Client: Which surface of the target does this binder cover? The target is an Activator of Hsp90 ATPase homologue 1/2-like C-terminal domain-containing protein from Mycobacteriaceae.
Target sequence: MSSDRIEKTVLLNAPLDRVWRAISDSDQFGQWFGMRFDGPFVAGATVTGTLTPTTVDEAVAAEQEPYAGVSDTWEIVAVEAPRRLAFRWHPAGLEEGSELTTLVEFTLTETPDGVLLRVVESGFDALPADRRRSAFDDHSEGWGKQVQLVSRYLTSGRLP
Starting binder, a minibinder of 90 residues: DEREREFRRLLEEVTPEFRKFLAIIRLLRRLFPGDDAELTSLFKALRARFRAYLRRRLGGFLSDEEIERLFHRLIRRYGGSPPFAFFRNR

A model of the two together, with the target as the first chain:
């Protein structure tokens, strides 16, 4: 099985514009994802995210707590309203100072049954061989949980 | 440079205690499944205790900002993928 690409999907019962704001607005993204960003998501910009446990799931928040305050710098690749967000970030476990990144893409597709969110992370084959499997497995499990947090956010975060 | 080499030496010096910190976190997760609020409280206390250890051991050599950066390097190197924050049982 290829370890270069992770794909997770979730069908969201919310209007496209609500789903788009939940992923494209860095404050909303951070509430469900568990991160506070120092600026908006703008294509070509770099933002620093600081881990701040999610507000939408107590169990996930507890698991994030040991890491609270840790930061990463994301490169925002695309913000193509209302359907595509893409960014690069740094897998854990690499040597200090590594510039290696993976690409994360969020896409939204309207269907008769709701808005399909698709999250794809790719580029794991460029990682050192001894780190590749662990990074892929950690991120695959993580994205599986994270797409469920988006759904929880949308049902609890109807406010403006 | 010479400051970065000193920082790396200090990082290696405290690495054994950081590994103990992680081992305790993993043990508590196994012992108290489903006790999310209590685990959150314990993890906050453990993180504060480890940061206090770093200040005691390294405060004469590093600023508070440098100590925080060192803690983040330890987490990123040994703690898994922080945004996902899941210690798998290995």

Consultant: It covers a mixed surface. The target offers a greasy part, with Phe33, Ala62, Pro66, Tyr67, Val70 and Trp89, ringed by acids: Glu63, Glu65, Asp72, Glu96 and Asp138. The binder's three helices and its C-terminal loop lie across it, arginines facing the acids and Phe84 in the loop meeting Trp89, His139, Gly142, Trp143 and Gln146. Structures and effects alike are inferred from a structure prediction model's confidence in the interface, not measured.

Client: Trial 1 is F43L/G80P/P82D/R88P. What do those residues do beforehand?

Consultant: Phe43, on helix 2, packs against the target's Ala62, Glu65 and Pro66. In the loop, Arg88 forms a salt bridge with Asp138, while Gly80 and Pro82 make only marginal contacts. The predicted effect is strongly negative, and the starting design stays the running best. The model can't place the variant with confidence, so there are no new contacts to read. Losing the charge pair at Arg88 may contribute, but four changes came together and none can be blamed alone.

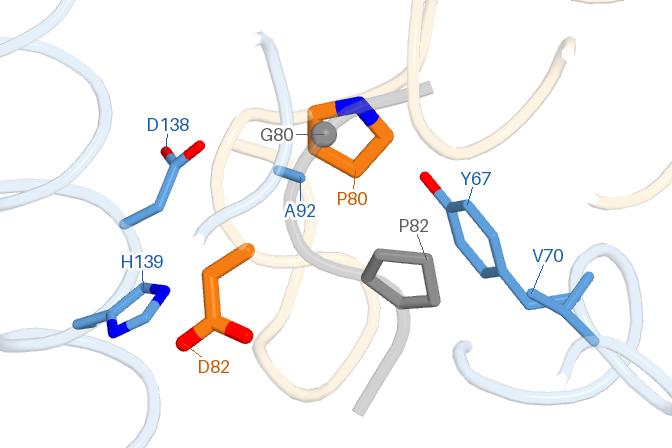
P82D and G80P laid onto the starting design's pose, near target residues Tyr67, Val70, Ala92, Asp138 and His139 (old side chains gray, new ones orange, target residues blue). Only one of the repeated predictions is pictured each time, with dashes for its possible hydrogen bonds; the discussion ignores those that don't recur across predictions.

Client: Trial 2 is F43E/I75L, again on the starting design. What is at stake?

Consultant: Phe43 has the contacts just described, and Ile75, on helix 3, packs on the target's Tyr67 and Val70. This trial's predicted effect is also strongly negative, and nothing is carried forward. Once more the complex has no trustworthy placement. A likely factor is that F43E puts a negative charge beside the target's Glu65, though I75L is not tested separately.

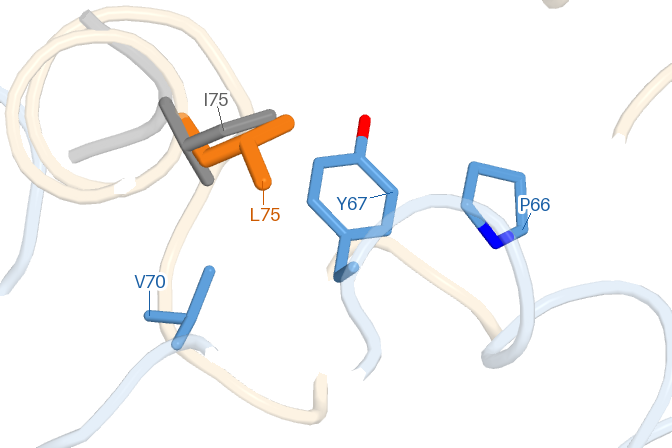
I75L near target residues Pro66, Tyr67 and Val70.

Client: Trial 3 is a single change, F84N. What would it replace?

Consultant: The loop's broadest contact: Phe84 touches the target's Trp89, His139, Gly142, Trp143 and Gln146. For this one change, the predicted effect is strongly negative, so Phe84 stays. The predicted pose is too uncertain to show what Asn84 touches. Asparagine is smaller and polar, and probably can't replace an aromatic ring among these residues.

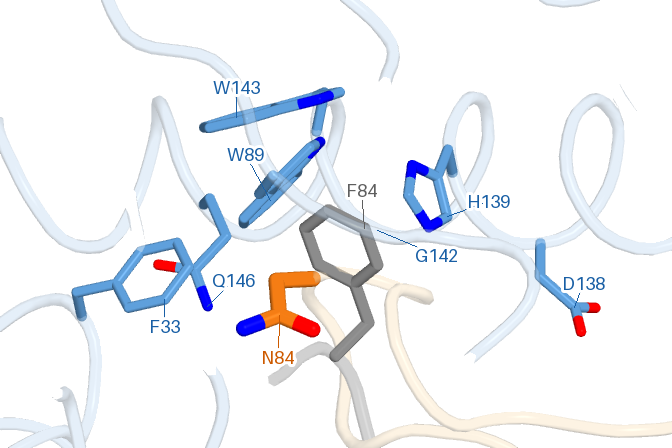
F84N near target residues Phe33, Trp89, Asp138, His139, Gly142, Trp143 and Gln146.

Client: Trial 4 combines H72T/F84N/F86S/F87V. What do the other three residues do?

Consultant: His72, on helix 3, packs on the target's Gly69 and Val70 and hydrogen-bonds to the backbone of Gly69. Phe86 packs on Glu63, and Phe87 has no steady partner. The predicted effect is strongly negative, and the running best is unchanged. No reliable pose emerges. F84N alone gave a result of the same kind, so this trial says little about the other three changes.

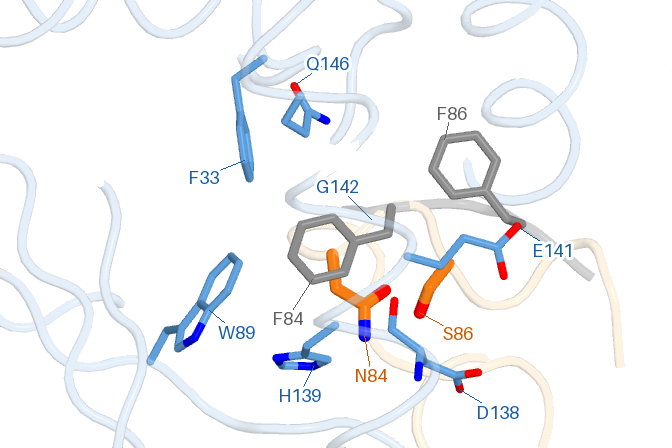
F84N and F86S laid onto the earlier design's pose, near target residues Phe33, Trp89, Asp138, His139, Glu141, Gly142 and Gln146.

Client: Trial 5 is D36P/K44R, both on helix 2. What do they start from?

Consultant: Asp36 packs on the target's Glu58 and Ala59, and Lys44 packs on Glu65. Here the predicted effect is strongly positive, and both changes go into the running best. Pro36 keeps the same two neighbors, while Arg44 adds a salt bridge with Glu65. His72 loses its hydrogen bond to the backbone of Gly69. D36P removes a negative charge near Glu58, which probably helps, but the two changes can't be ranked.

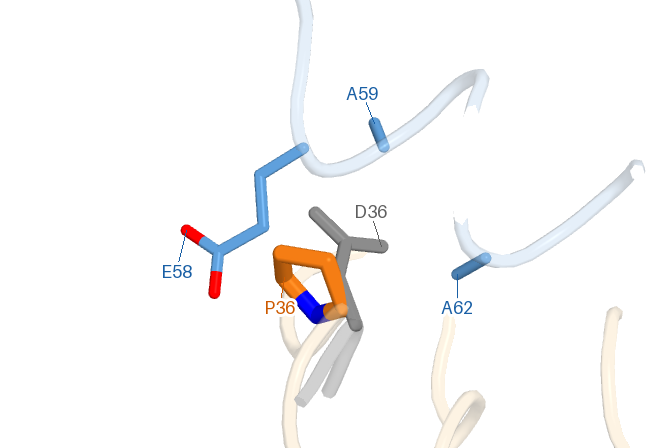
D36P near target residues Glu58, Ala59 and Ala62.

Client: Trial 6 is T40F, on the updated design. Is there room for a larger residue?

Consultant: Thr40, on helix 2, packs on the target's Glu65. The predicted effect is strongly negative, and Thr40 stays. Phe40 still meets Glu65 and adds Ala62, yet the binder's Arg76 loses its hydrogen bond to the backbone of His90. The added bulk may disturb the fit elsewhere; the local contacts alone don't explain so large a drop.

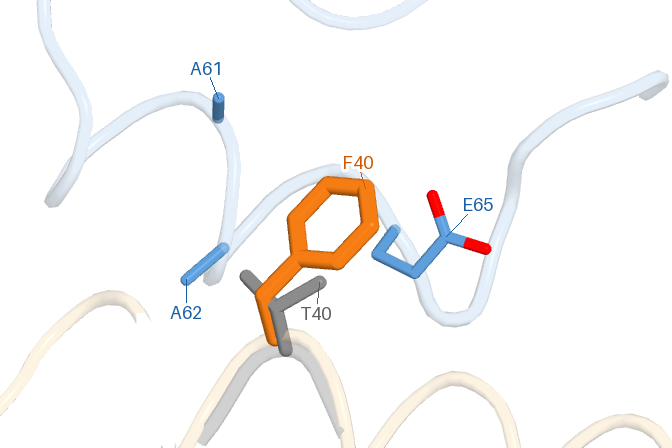
T40F near target residues Ala61, Ala62 and Glu65.

Client: Trial 7 is L39I/F84W. Does a larger aromatic suit the loop?

Consultant: Leu39 only grazes the target's Ala62, while Phe84 holds its five-residue contact. The predicted effect is strongly negative, so neither change is kept. Ile39 now packs on Ala62. Trp84 reaches Phe33 and keeps Trp89, Gly142 and Gln146, but loses His139 and Trp143. Tryptophan may be too large here, though L39I could share the blame.

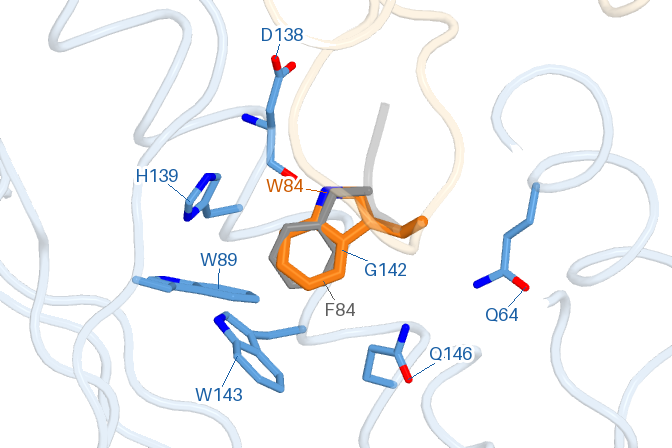
F84W near target residues Gln64, Trp89, Asp138, His139, Gly142, Trp143 and Gln146.

Client: Trial 8 is R51E/G80S/F84I/F86G. What do these four touch in the running best?

Consultant: Arg51 and Gly80 make slight contacts at most. Phe84 is as before, and Phe86 now packs on the target's Glu63, Gln64 and Tyr67. The predicted effect is negative, though less severely than in trial 7, and the running best stands. Ile84 and Gly86 have no steady partners on the target, and the binder's Arg47 gives up its salt bridge with Glu65. Losing two aromatic side chains is a plausible cause, but the trial doesn't separate them.

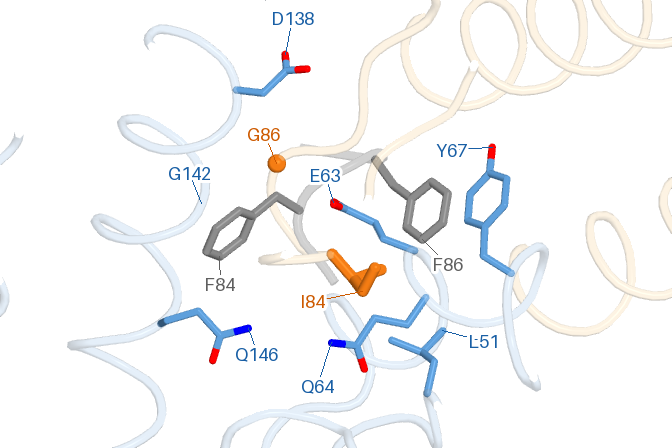
F84I and F86G near target residues Leu51, Glu63, Gln64, Tyr67, Asp138, Gly142 and Gln146.

Client: Trial 9 is I25V/H72T/F86Y/R88K. What are the starting contacts?

Consultant: Ile25, on helix 1, packs on the target's Pro66; His72 on Gly69 and Val70; Phe86 on Glu63, Gln64 and Tyr67. Arg88 has a salt bridge with Asp138. The predicted effect is positive, and all four changes are carried forward. Val25 keeps Pro66, Thr72 hydrogen-bonds to the backbone of Ser71, and Tyr86 hydrogen-bonds to Gln146. Lys88 nearly lets go of Asp138. Tyrosine's hydroxyl, which phenylalanine lacks, may help, but the gain belongs to the set.

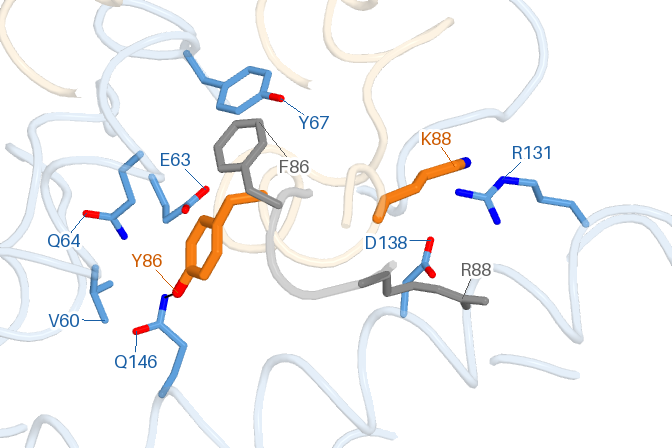
F86Y and R88K near target residues Val60, Glu63, Gln64, Tyr67, Arg131, Asp138 and Gln146.

Client: Trial 10 is F71L, on that new design. How much does Phe71 matter?

Consultant: Phe71, on helix 3, packs on the target's Val70. The predicted effect is neutral, and the running best keeps Phe71. Leu71 has only a faint contact with Val70, and Thr72 loses its bond to Ser71, while Phe87 gains Tyr67. Leucine is still greasy, which may be enough at this spot.

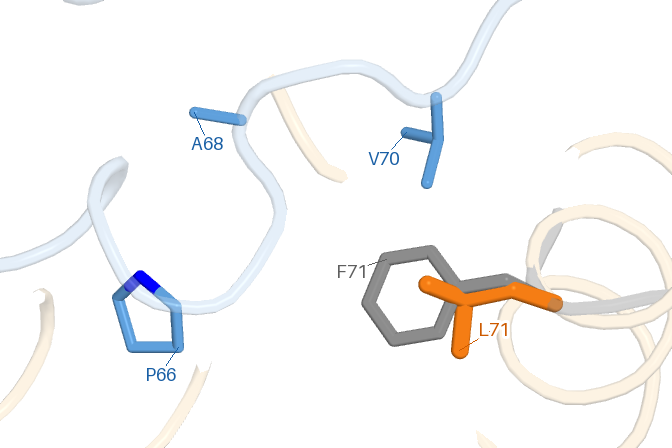
F71L near target residues Pro66, Ala68 and Val70.

Client: Trial 11 is R29E/A85L. Doesn't that reverse a charge?

Consultant: It does. Arg29, on helix 1, has a salt bridge with the target's Glu63 and a hydrogen bond to Tyr67; Ala85 packs on Tyr67. Even so, the predicted effect is close to nil, and neither change is carried forward. Glu29 hardly meets Glu63, as expected of like charges, and Leu85 stays on Tyr67. A85L might offset a cost from R29E, but the pair can't show it.

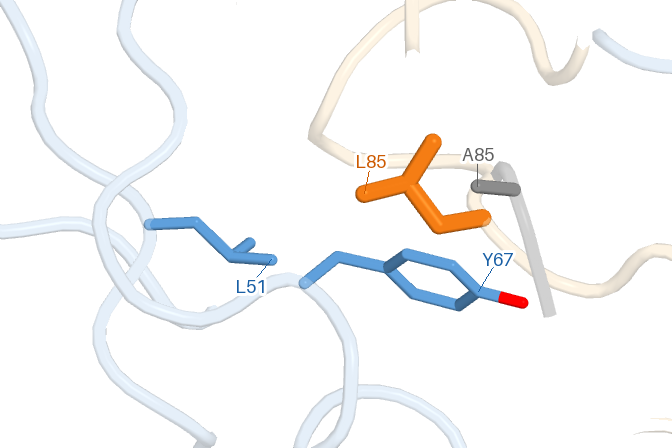
A85L near target residues Leu51 and Tyr67.

Client: Trial 12 tests P82D alone. What does Pro82 do now?

Consultant: It packs on the target's Val70. The predicted effect is again neutral, and Pro82 stays. Asp82 turns to Ala92 and His139, with a hydrogen bond to His139, while Arg29 loses its salt bridge with Glu63. One polar contact gained for another lost may explain the balance.

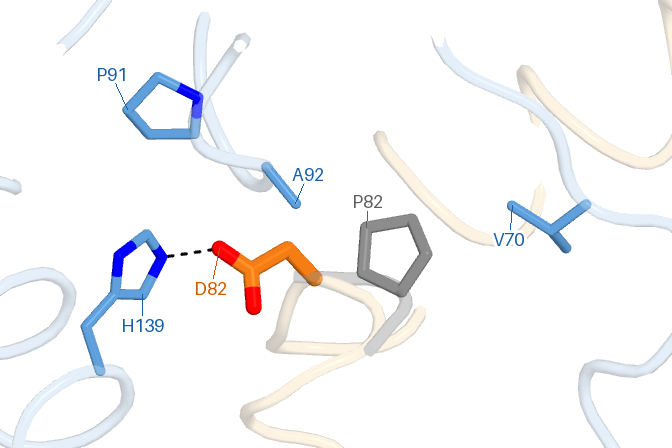
P82D near target residues Val70, Pro91, Ala92 and His139.

Client: Trial 13 tests G80P alone. Does Gly80 contribute anything?

Consultant: Little: it only skims the target's Ala92. The predicted effect is positive, and G80P joins the running best. Pro80 packs on Tyr67, and Pro83 gains a hydrogen bond from its own backbone to Gln64. Proline is stiffer than glycine and offers more surface, which probably steadies the loop.

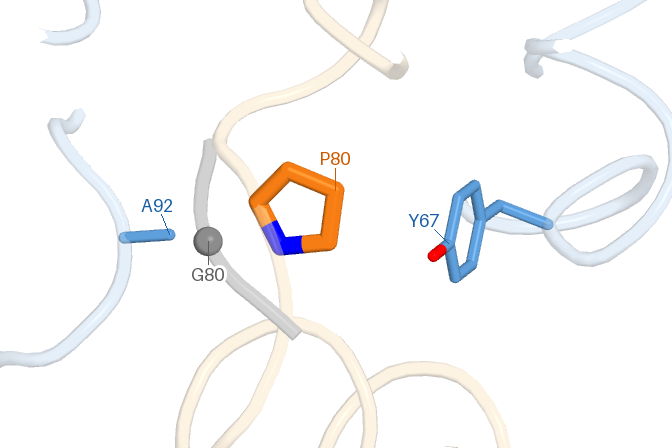
G80P near target residues Tyr67 and Ala92.

Client: Trial 14 is T40F/F84N. Do they fare differently in this improved design?

Consultant: Thr40 still packs on the target's Glu65, and Phe84 still holds its five residues. The predicted effect is negative, and both originals stay. Phe40 adds Ala61 and Ala62, but Asn84 keeps only Gly142, and Arg76 again loses the backbone of His90. The small polar side chain likely gives up too much contact.

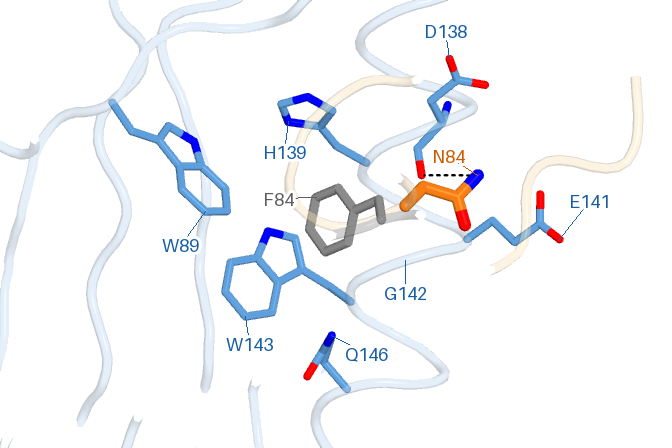
F84N near target residues Trp89, Asp138, His139, Glu141, Gly142, Trp143 and Gln146.

Client: Trial 15 is T72E/R73N/G79L/F84N. What do the helix 3 residues hold?

Consultant: Thr72 packs on the target's Val70 and hydrogen-bonds to the backbone of Ser71. Arg73 has a salt bridge with Glu96, Gly79 barely reaches Ala92, and Phe84 is unchanged. The predicted effect is strongly negative, and the running best remains. No dependable pose comes out. R73N removes a charge that pairs with Glu96, and F84N has a poor history, but the shares can't be divided.

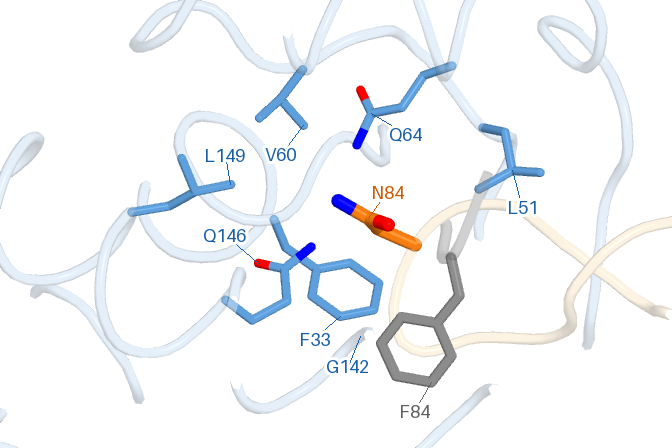
F84N near target residues Phe33, Leu51, Val60, Gln64, Gly142, Gln146 and Leu149.

Client: Which design is best overall?

Consultant: The one from trial 13, carrying D36P/K44R, I25V/H72T/F86Y/R88K and G80P. Against the starting design, its predicted effect is strongly positive.
Best design: DEREREFRRLLEEVTPEFRKFLAIVRLLRRLFPGDPAELTSLFRALRARFRAYLRRRLGGFLSDEEIERLFTRLIRRYGPSPPFAYFKNR

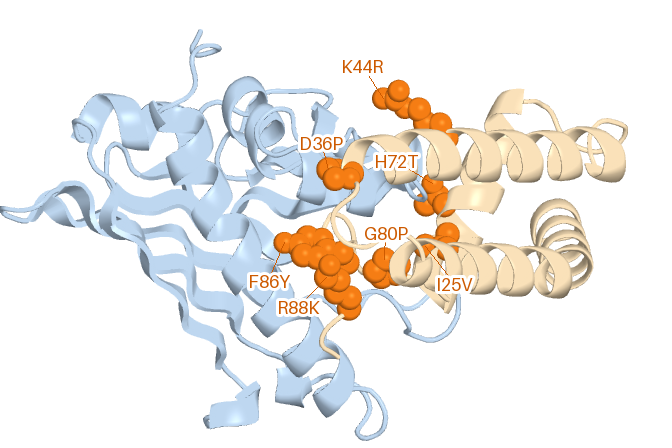
The whole final complex, with the target in pale blue, the binder in pale orange and the side chains that differ from the start as orange spheres.

Client: So what does this target want from a binder?

Consultant: The predictions favor phenylalanine at position 84 above all. Asparagine fails there alone, and the trials containing tryptophan or isoleucine also lose ground. Position 40 favors a small side chain such as threonine, since phenylalanine fails alone.

Around that core, arginines suit the acidic rim: Arg44 and Arg47 at Glu65, Arg73 at Glu96, Arg76 at Asp72. Not every charge pair seems essential, as the neutral R29E/A85L trial suggests. Greasy residues suit Pro66, Tyr67 and Val70, with Phe43 and Ile75 the safer choices, though their replacements were tested only in combination. Position 71 tolerates leucine, and position 82 accepts proline or aspartate.

In the loop, proline at 80 is favored, and tyrosine at 86 looks promising as part of a set. What to avoid is a small polar residue at 84, bulk at 40 and, more tentatively, acids facing Glu65.